Scientist: A lone methionine sits on a strand at this site, beside helices with both charged and nonpolar side chains. The target is a NIPSNAP family protein from Pseudomonadota: MILDHRTYQLRPDSLAAFLELYGREGLPIQKRHLGEPFGWFVSQDIGPLNQVVHMWKYRDLADREQRRAGLAADPDWQAYLKKASPLLVTMENKILRPAPFFDFA

The binder is a nanobody, numbered sequentially rather than by an antibody convention, and it starts as: EVKLVESGGGLVQPGGSLRLSCAASGFTFSKSTMGWYRQTPGKQRDLVADIYDDGNTFYGDSVKGRFTISRDNTKNTVYLQMNSLKPEDTAVYYCAAARDGWDDYLYWGQGTQVTVSS

The predicted pose of the binder on its target:
């Protein structure tokens, strides 16, 4: 079991537009291929602003690659990316595994 | 402008080999994930192989052990060596590229036809 932890930095003044576009178009497409997100958050108050953090749970790296390949092949996802990419500055991810003392269920 | 140009497709007999090339320009190739997808008429595109900027690779189950993806960062080119070809490998093969630092494929080539037939 692994967690794909993703951090996107948005262009100034693009956060609201991105959230609207993602919620309407991006999220339903991702759910079709990846299932429910493990978590989805917006950075506020302290630390970097104009950032979103979202996480997706997979069985292992092979499962992640297979499900993301299906997403990449979806024409709706390709069309969404063309609309969303101008709003983004950076996209970063980390593959996380639970620490030995943490029961990730 | 990002450009991906595939070449090397053609007609080949079952059991034969082909090598596809994808010449890339308009982005930082060495920092980008590259991939090959294929599509038969009336079906969705299907993953063939991915290659990451660190050289790690991933293959679709139907091609594992027969196909090899590789990259040459000095030529901004990604390759697909296809061995032991089967009629089921007949498809249009597309090159795909992610934006610098991304792992989502934003850019796609126009494709090259591979036909495996006796």
């Amino acid at each position: 079991m692994i967690l794909d932890h993703r951090t996107y930095q948005l262009r100034p003044d693009s956060l609201a537009a991105f959230l609207e576009l993602y919620g309407r178009e991006g999220l339903p497409i991702q759910k079709r291929h990846l299932g429910e997100p493990f978590g989805w958050f917006v950075s506020q108050d302290i630390g970097p602003l104009n950032q979103v953090v979202h996480m997706w749970k997979y069985r292992d790296l092979a499962d992640r690659e297979q499900r993301r390949a299906g997403l990449a092949a979806d024409p709706d996802w390709q069309a969404y990316l063309k609309k969303a990419s101008p709003l983004l500055v950076t996209m970063e991810n980390k593959i996380l595994r639970p620490a030995p003392f943490f029961d990730f269920a | 402008e990002v450009k991906l140009v595939e070449s090397g497709g053609g007609l080949v007999q079952p059991g034969g080999s082909l090598r596809l090339s994808c010449a890339a320009s308009g982005f930082t190739f060495s920092k980008s994930t590259m991939g090959w997808y294929r599509q038969t008429p009336g079906k969705q595109r299907d993953l063939v192989a991915d290659i990451y900027d660190d050289g790690n690779t991933f293959y679709g189950d139907s091609v594992k052990g027969r196909f090899t993806i590789s990259r040459d960062n000095t030529k901004n080119t990604v390759y697909l060596q296809m061995n032991s070809l089967k009629p089921e490998d007949t498809a249009v093969y597309y090159c795909a590229a992610a934006r610098d630092g991304w792992d989502d494929y934003l850019y796609w080539g126009q494709g090259t036809q591979v036909t495996v037939s006796s």

Colleague: The structures and binding effects here are computed predictions, not experimental findings.

Scientist: Briefly, what does D103→H in CDR3 do to binding?

Colleague: It is predicted to impair it. The aspartate forms salt bridges with target R6, R64 and R68, while histidine only grazes target E65 and R68. A mostly neutral ring probably cannot satisfy that arginine cluster.

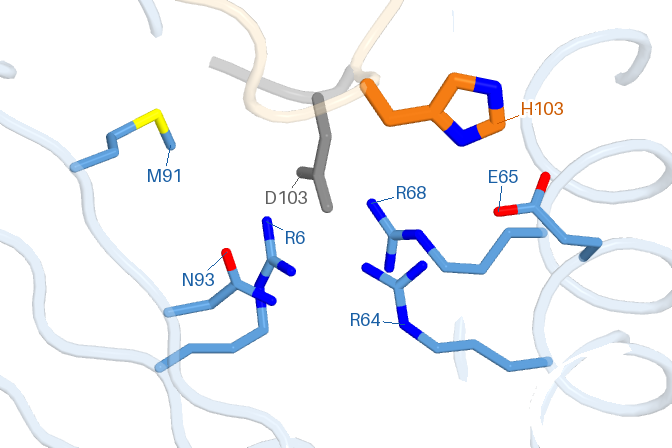
D103→H near target R6, R64 and R68, with the old side chain gray, the new one orange and target residues blue. The close-ups each come from a single predicted structure, whose polar contacts are dashed; the description keeps to bonds found in a majority of the models.

Scientist: How does F58→N in CDR2 rank against the template, our best design so far?

Colleague: Below it in predicted binding. Phenylalanine rests against A62 and E65 on a target helix. The smaller, polar asparagine reaches only E65, suggesting that the ring supplies useful packing surface.

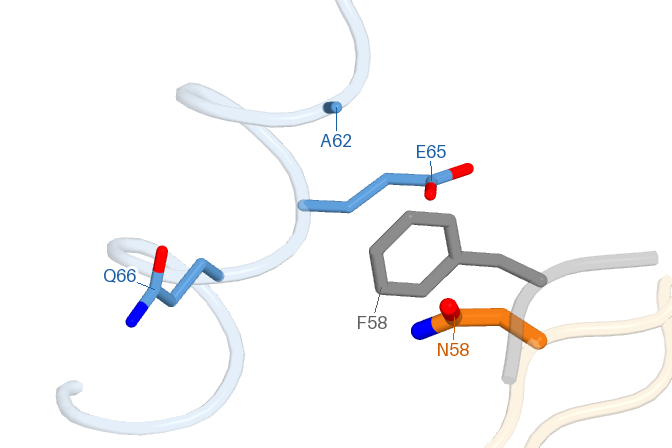
F58→N beside target A62, E65 and Q66.

Scientist: Is G101→Y in CDR3 expected to keep, gain or lose binding?

Colleague: It is expected to lose some. Glycine brushes target M91, and tyrosine brushes T90 as well. Those faint contacts don't explain the loss, though the loop may need glycine's flexibility.

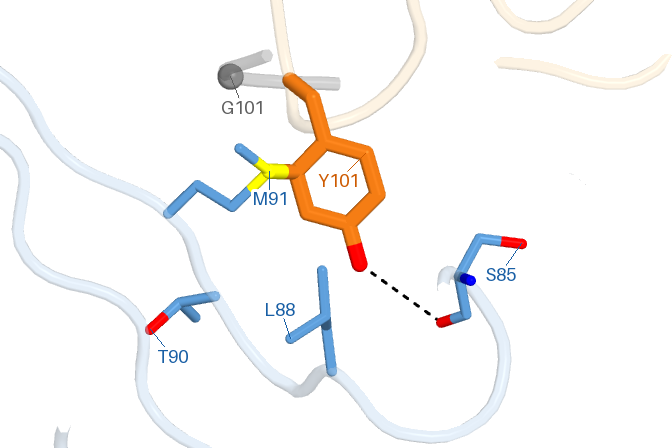
G101→Y near target T90 and M91, with the old binder laid onto the new pose.

Scientist: True or false: Y52→R in CDR2 costs some binding.

Colleague: True, in the prediction. Tyrosine lies against target E65 and hydrogen-bonds to it, whereas arginine finds no stable contact despite its complementary charge. Binder Y37 also loses its packing against target A72.

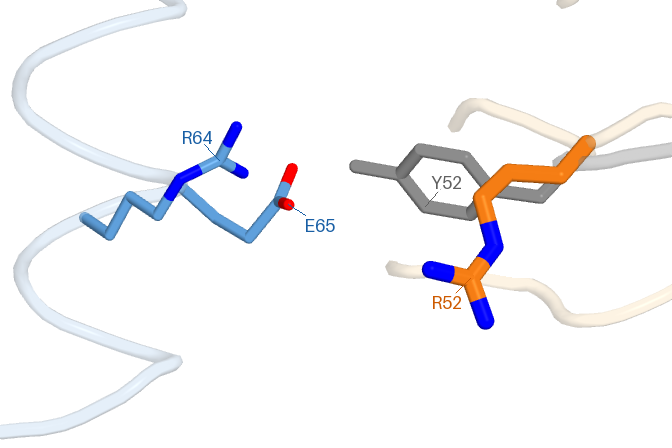
Y52→R beside target R64 and E65.

Scientist: Is the binder worse after F58→G?

Colleague: Yes, it is predicted to bind far worse. Glycine removes the ring that covers target A62 and E65, and the candidate cannot be placed reliably. Lost packing and a looser backbone may both contribute.

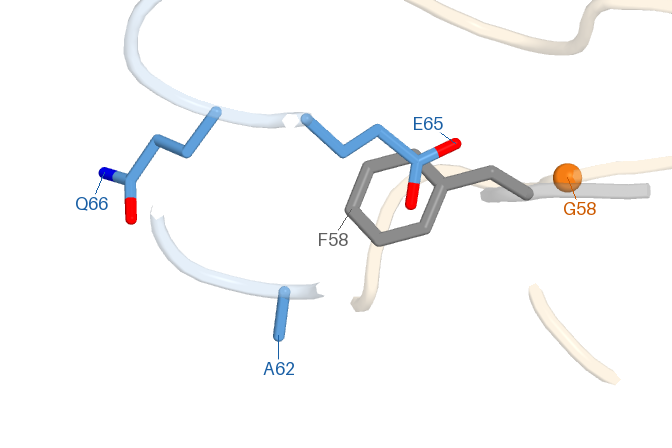
F58→G near target A62, E65 and Q66.

Scientist: With W102→F in CDR3, would binding get stronger?

Colleague: Yes, modelled binding strengthens, and this candidate becomes the template. Tryptophan contacts target S85, L88 and M91, while phenylalanine lies along L88 and the strand residues V89, T90 and M91. Binder R99 gains hydrogen bonds to target S85 and the L88 backbone. Binder D103 now meets target M91 and escapes the like charge of target D4, although binder D104 loses its salt bridge to target R6. The smaller ring seems to let the whole loop settle differently.

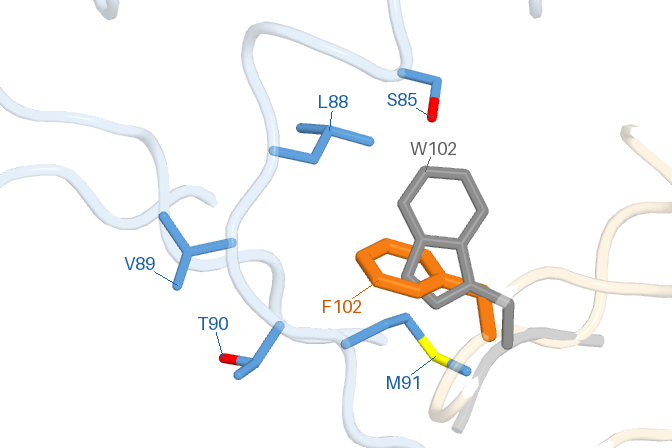
W102→F among target S85, L88, V89, T90 and M91.

Scientist: On that template, what does F58→R do to binding?

Colleague: It greatly impairs predicted binding. Arginine keeps the packing against target E65 and adds a salt bridge, and binder D50 no longer sits near that glutamate. However, binder Y52 loses its hydrogen bond to E65, so the new pairing may disrupt a better arrangement.

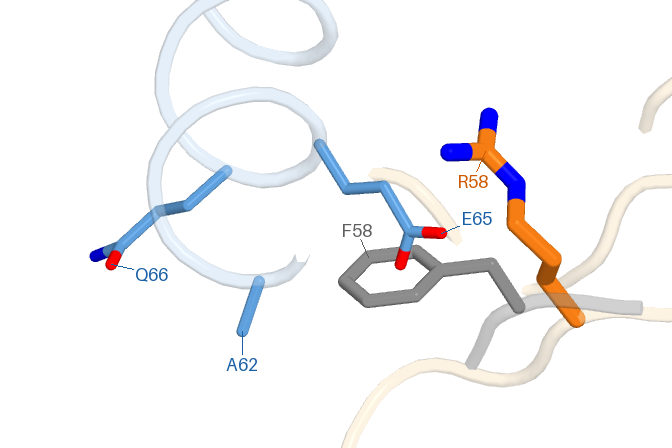
F58→R beside target A62, E65 and Q66.

Scientist: Where does D103→A rank?

Colleague: Far below the template in computed binding. Aspartate bridges to target R6, R64 and R68, makes a backbone hydrogen bond to R68 and touches M91. Alanine gives no dependable bound arrangement, plausibly because the arginines lose their countercharge.

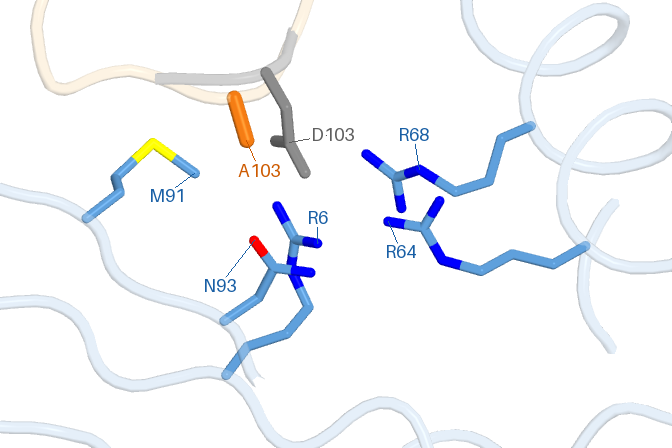
D103→A near target R6, R64, R68 and M91.

Scientist: Should I expect Y105→D in CDR3 to keep, gain or lose binding?

Colleague: Expect a large loss. Tyrosine only skims target A72 and L81, yet with aspartate the binder's placement becomes uncertain. Such light contacts don't account for that, so perhaps the ring supports the loop itself.

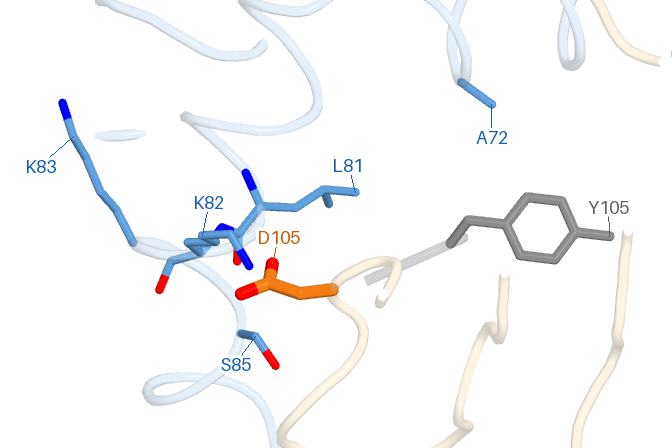
Y105→D near target A72 and L81, with the variant laid onto the earlier design's pose.

Scientist: True or false: R99→E in CDR3 sacrifices binding.

Colleague: True, and the predicted loss is large. Arginine hydrogen-bonds to target S85 and the backbones of S85 and L88, while glutamate, which cannot donate such bonds, holds no lasting contact. Binder F102 also leaves target V89. Binder D104 regains its bridge to target R6, but binder D103 again approaches the negative target D4.

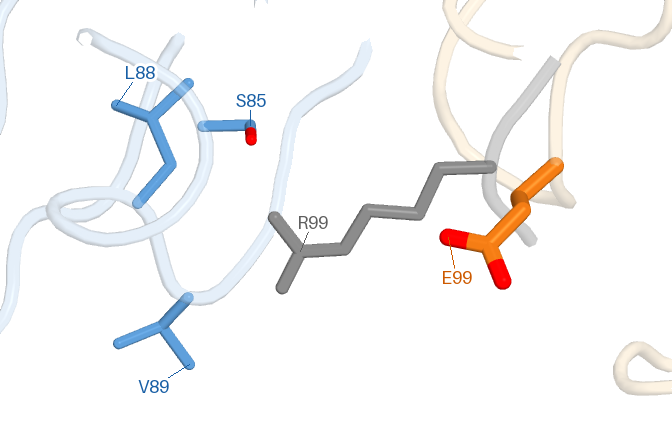
R99→E beside target S85, L88 and V89.

Scientist: Does R99→P make a worse binder than the template?

Colleague: Yes, a far worse one by prediction. Proline loses arginine's hydrogen bonds, and the loop's contacts shift. Binder G101 gains a backbone hydrogen bond with target M91, and binder D104 picks up target R6 and M91. Meanwhile binder F102 leaves target V89 and T90, and binder D103 leaves M91. The gains apparently cannot compensate.

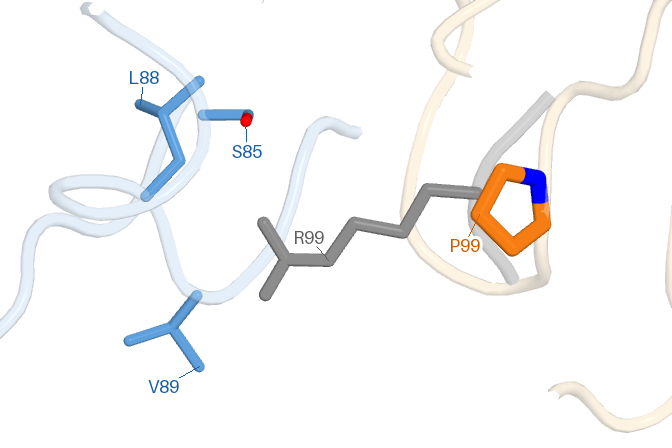
R99→P beside target S85, L88 and V89.

Scientist: If the binder carried D104→G in CDR3, would it bind more strongly?

Colleague: No, modelled binding weakens sharply. Aspartate pairs with target R68 and rests on L81, whereas glycine yields no trustworthy pose. An emptied space or a floppier loop could be responsible.

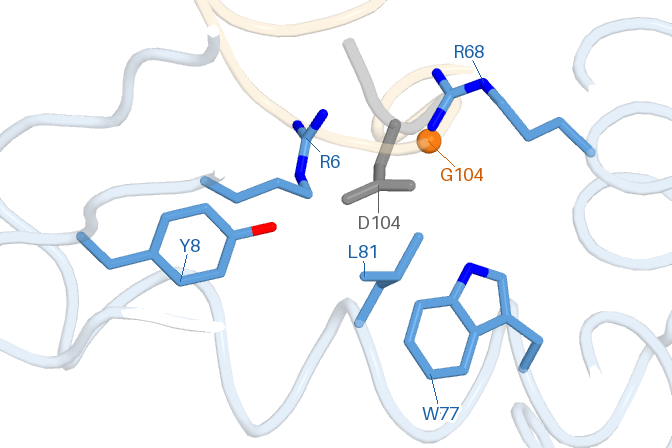
D104→G near target R6, R68 and L81.

Scientist: Briefly, D50→K in CDR2 and binding?

Colleague: It is predicted to impair it badly. Lysine replaces an unfavorable charge pairing at target E65 with packing and a salt bridge, but comes near the positive target R64. Binder Y37 loses target A73, and binder F102 loses target V89 and T90, though binder D104 regains target R6. Relieving one repulsion seems to create another and disturb packing elsewhere.

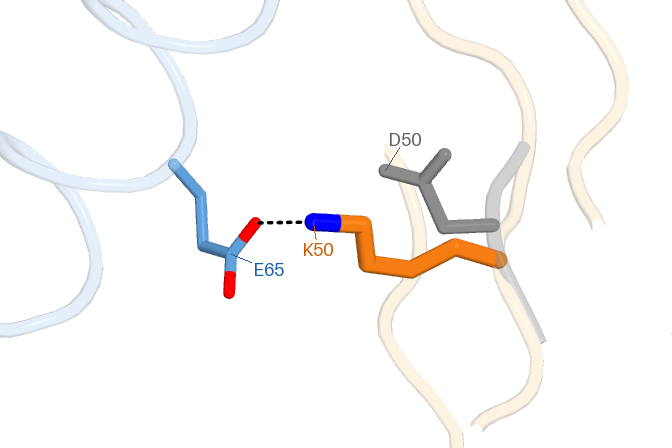
D50→K beside target E65.

Scientist: How does Y52→R rank now that the template carries F102?

Colleague: Below the template again in predicted binding. Tyrosine's hydrogen bond to target E65 disappears, and arginine settles on nothing. Positioning the donor probably matters more here than opposite charge.

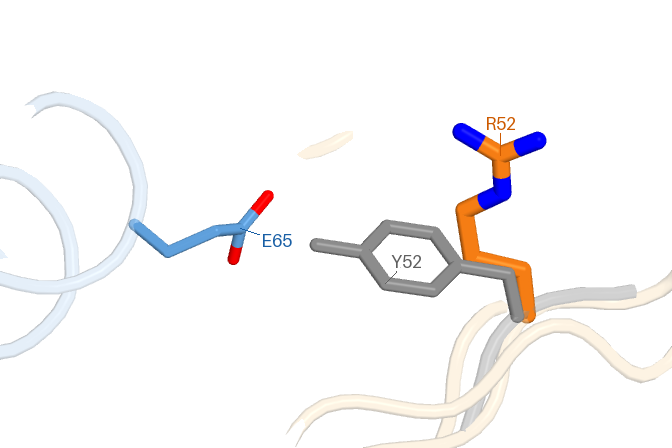
Y52→R in the F102 template, beside target E65.

Scientist: Is D103→Y likely to keep, gain or lose binding?

Colleague: A heavy loss is predicted. The carboxylate that pairs with target R6, R64 and R68 is gone, and no convincing pose emerges. Bulk may hurt, but small alanine also fares badly, pointing to the missing charge.

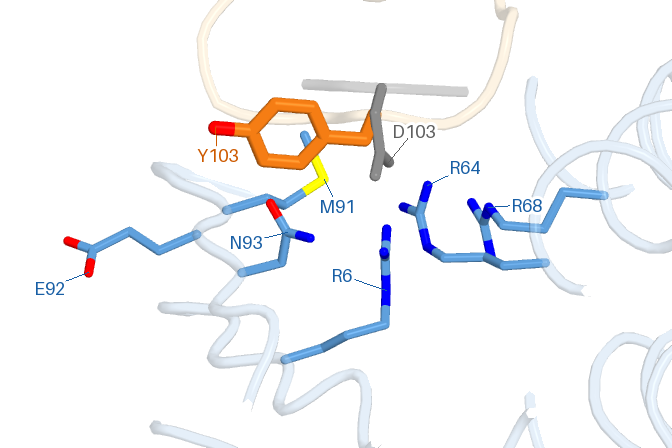
D103→Y near target R6, R64, R68 and M91.

Scientist: True or false: R99→N gives up some binding.

Colleague: True, as modelled. Asparagine can donate hydrogen bonds but is probably too short to reach arginine's partners, target S85 and L88. It makes no persistent contact, although binder Y37 gains packing against target A69.

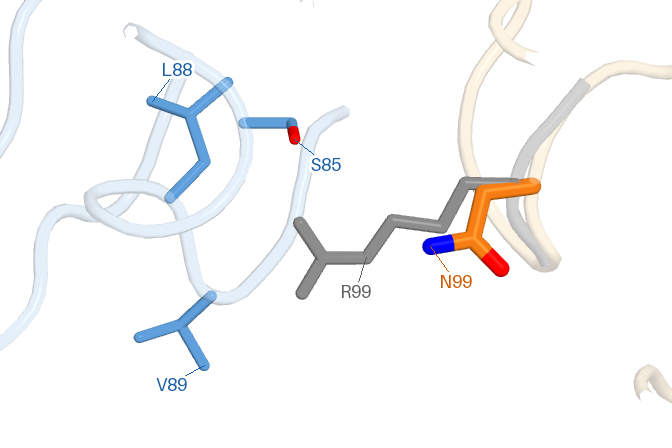
R99→N beside target S85, L88 and V89.

Scientist: Is the binder worse after D104→Y?

Colleague: No, it is predicted to bind better, and the substitution joins F102 in the template. Tyrosine gives up the salt bridge to target R68 but keeps L81, extends its packing to S85 and L88, and hydrogen-bonds to S85. With binder D103 still serving the arginines, covering these leucines appears more valuable than another acid.

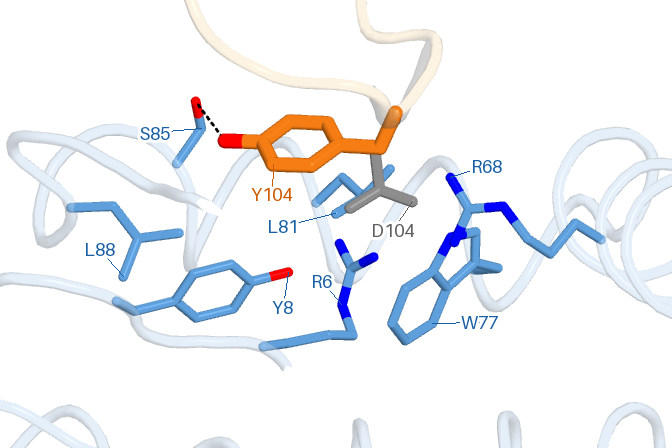
D104→Y among target R68, L81, S85 and L88.

Scientist: Would D103→N strengthen this template's binding?

Colleague: No, computed binding falls steeply, with no reliable placement. Asparagine nearly matches aspartate's shape but cannot form salt bridges with target R6, R64 and R68. That is the clearest sign that this position needs its charge.

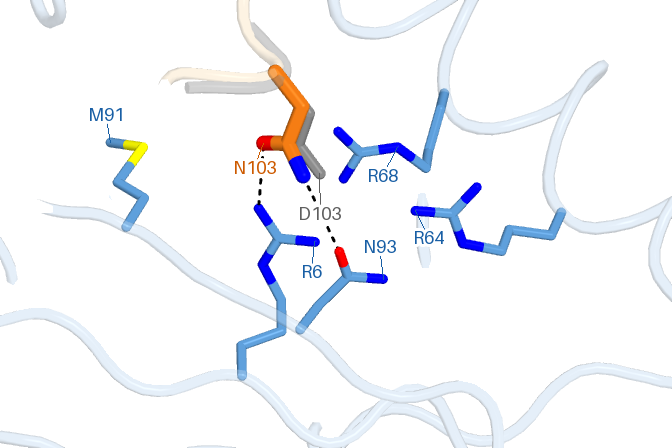
D103→N near target R6, R64, R68 and M91.

Scientist: What does Y105→F do to binding?

Colleague: It severely impairs it in the prediction. Both rings only graze target A72 and L81, but neighboring binder Y104 loses its hydrogen bond and packing with target S85. The Y105 hydroxyl may help hold the loop in shape, though these contacts don't show how.

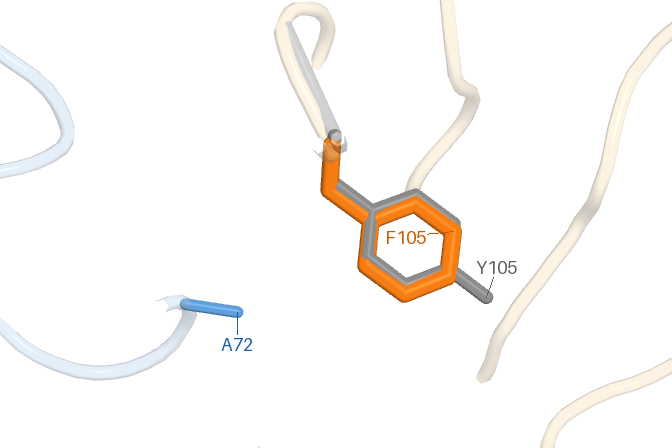
Y105→F near target A72.

Scientist: Which design comes out best overall?

Colleague: The one carrying W102→F and D104→Y, with a confidently modelled interface and far better predicted binding than the start. Its sequence is: EVKLVESGGGLVQPGGSLRLSCAASGFTFSKSTMGWYRQTPGKQRDLVADIYDDGNTFYGDSVKGRFTISRDNTKNTVYLQMNSLKPEDTAVYYCAAARDGFDYYLYWGQGTQVTVSS

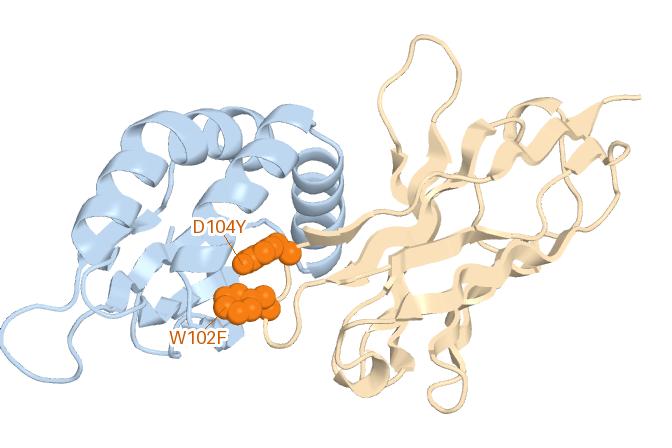
The final complex, with the target pale blue, the binder pale orange and the side chains from W102→F and D104→Y as orange spheres.

Scientist: So what does this target want from a binder?

Colleague: In CDR3, the predictions favor a negative D103 facing target R6, R64 and R68, flanked by aromatic rings. F102 lies along target L88 to M91, and Y104 covers target L81, S85 and L88. They also favor the long hydrogen-bond donor R99, and keeping G101 and Y105 despite their sparse contacts.

In CDR2, they favor Y52's hydroxyl and F58's ring at target E65. Binder Y37, L47, L106 and W108 add packing against the target's helices, though no candidate tests them. The predictions argue against neutralizing D103, shrinking F58, shortening R99, or placing positive side chains at binder positions 50, 52 or 58 simply because a target glutamate is near.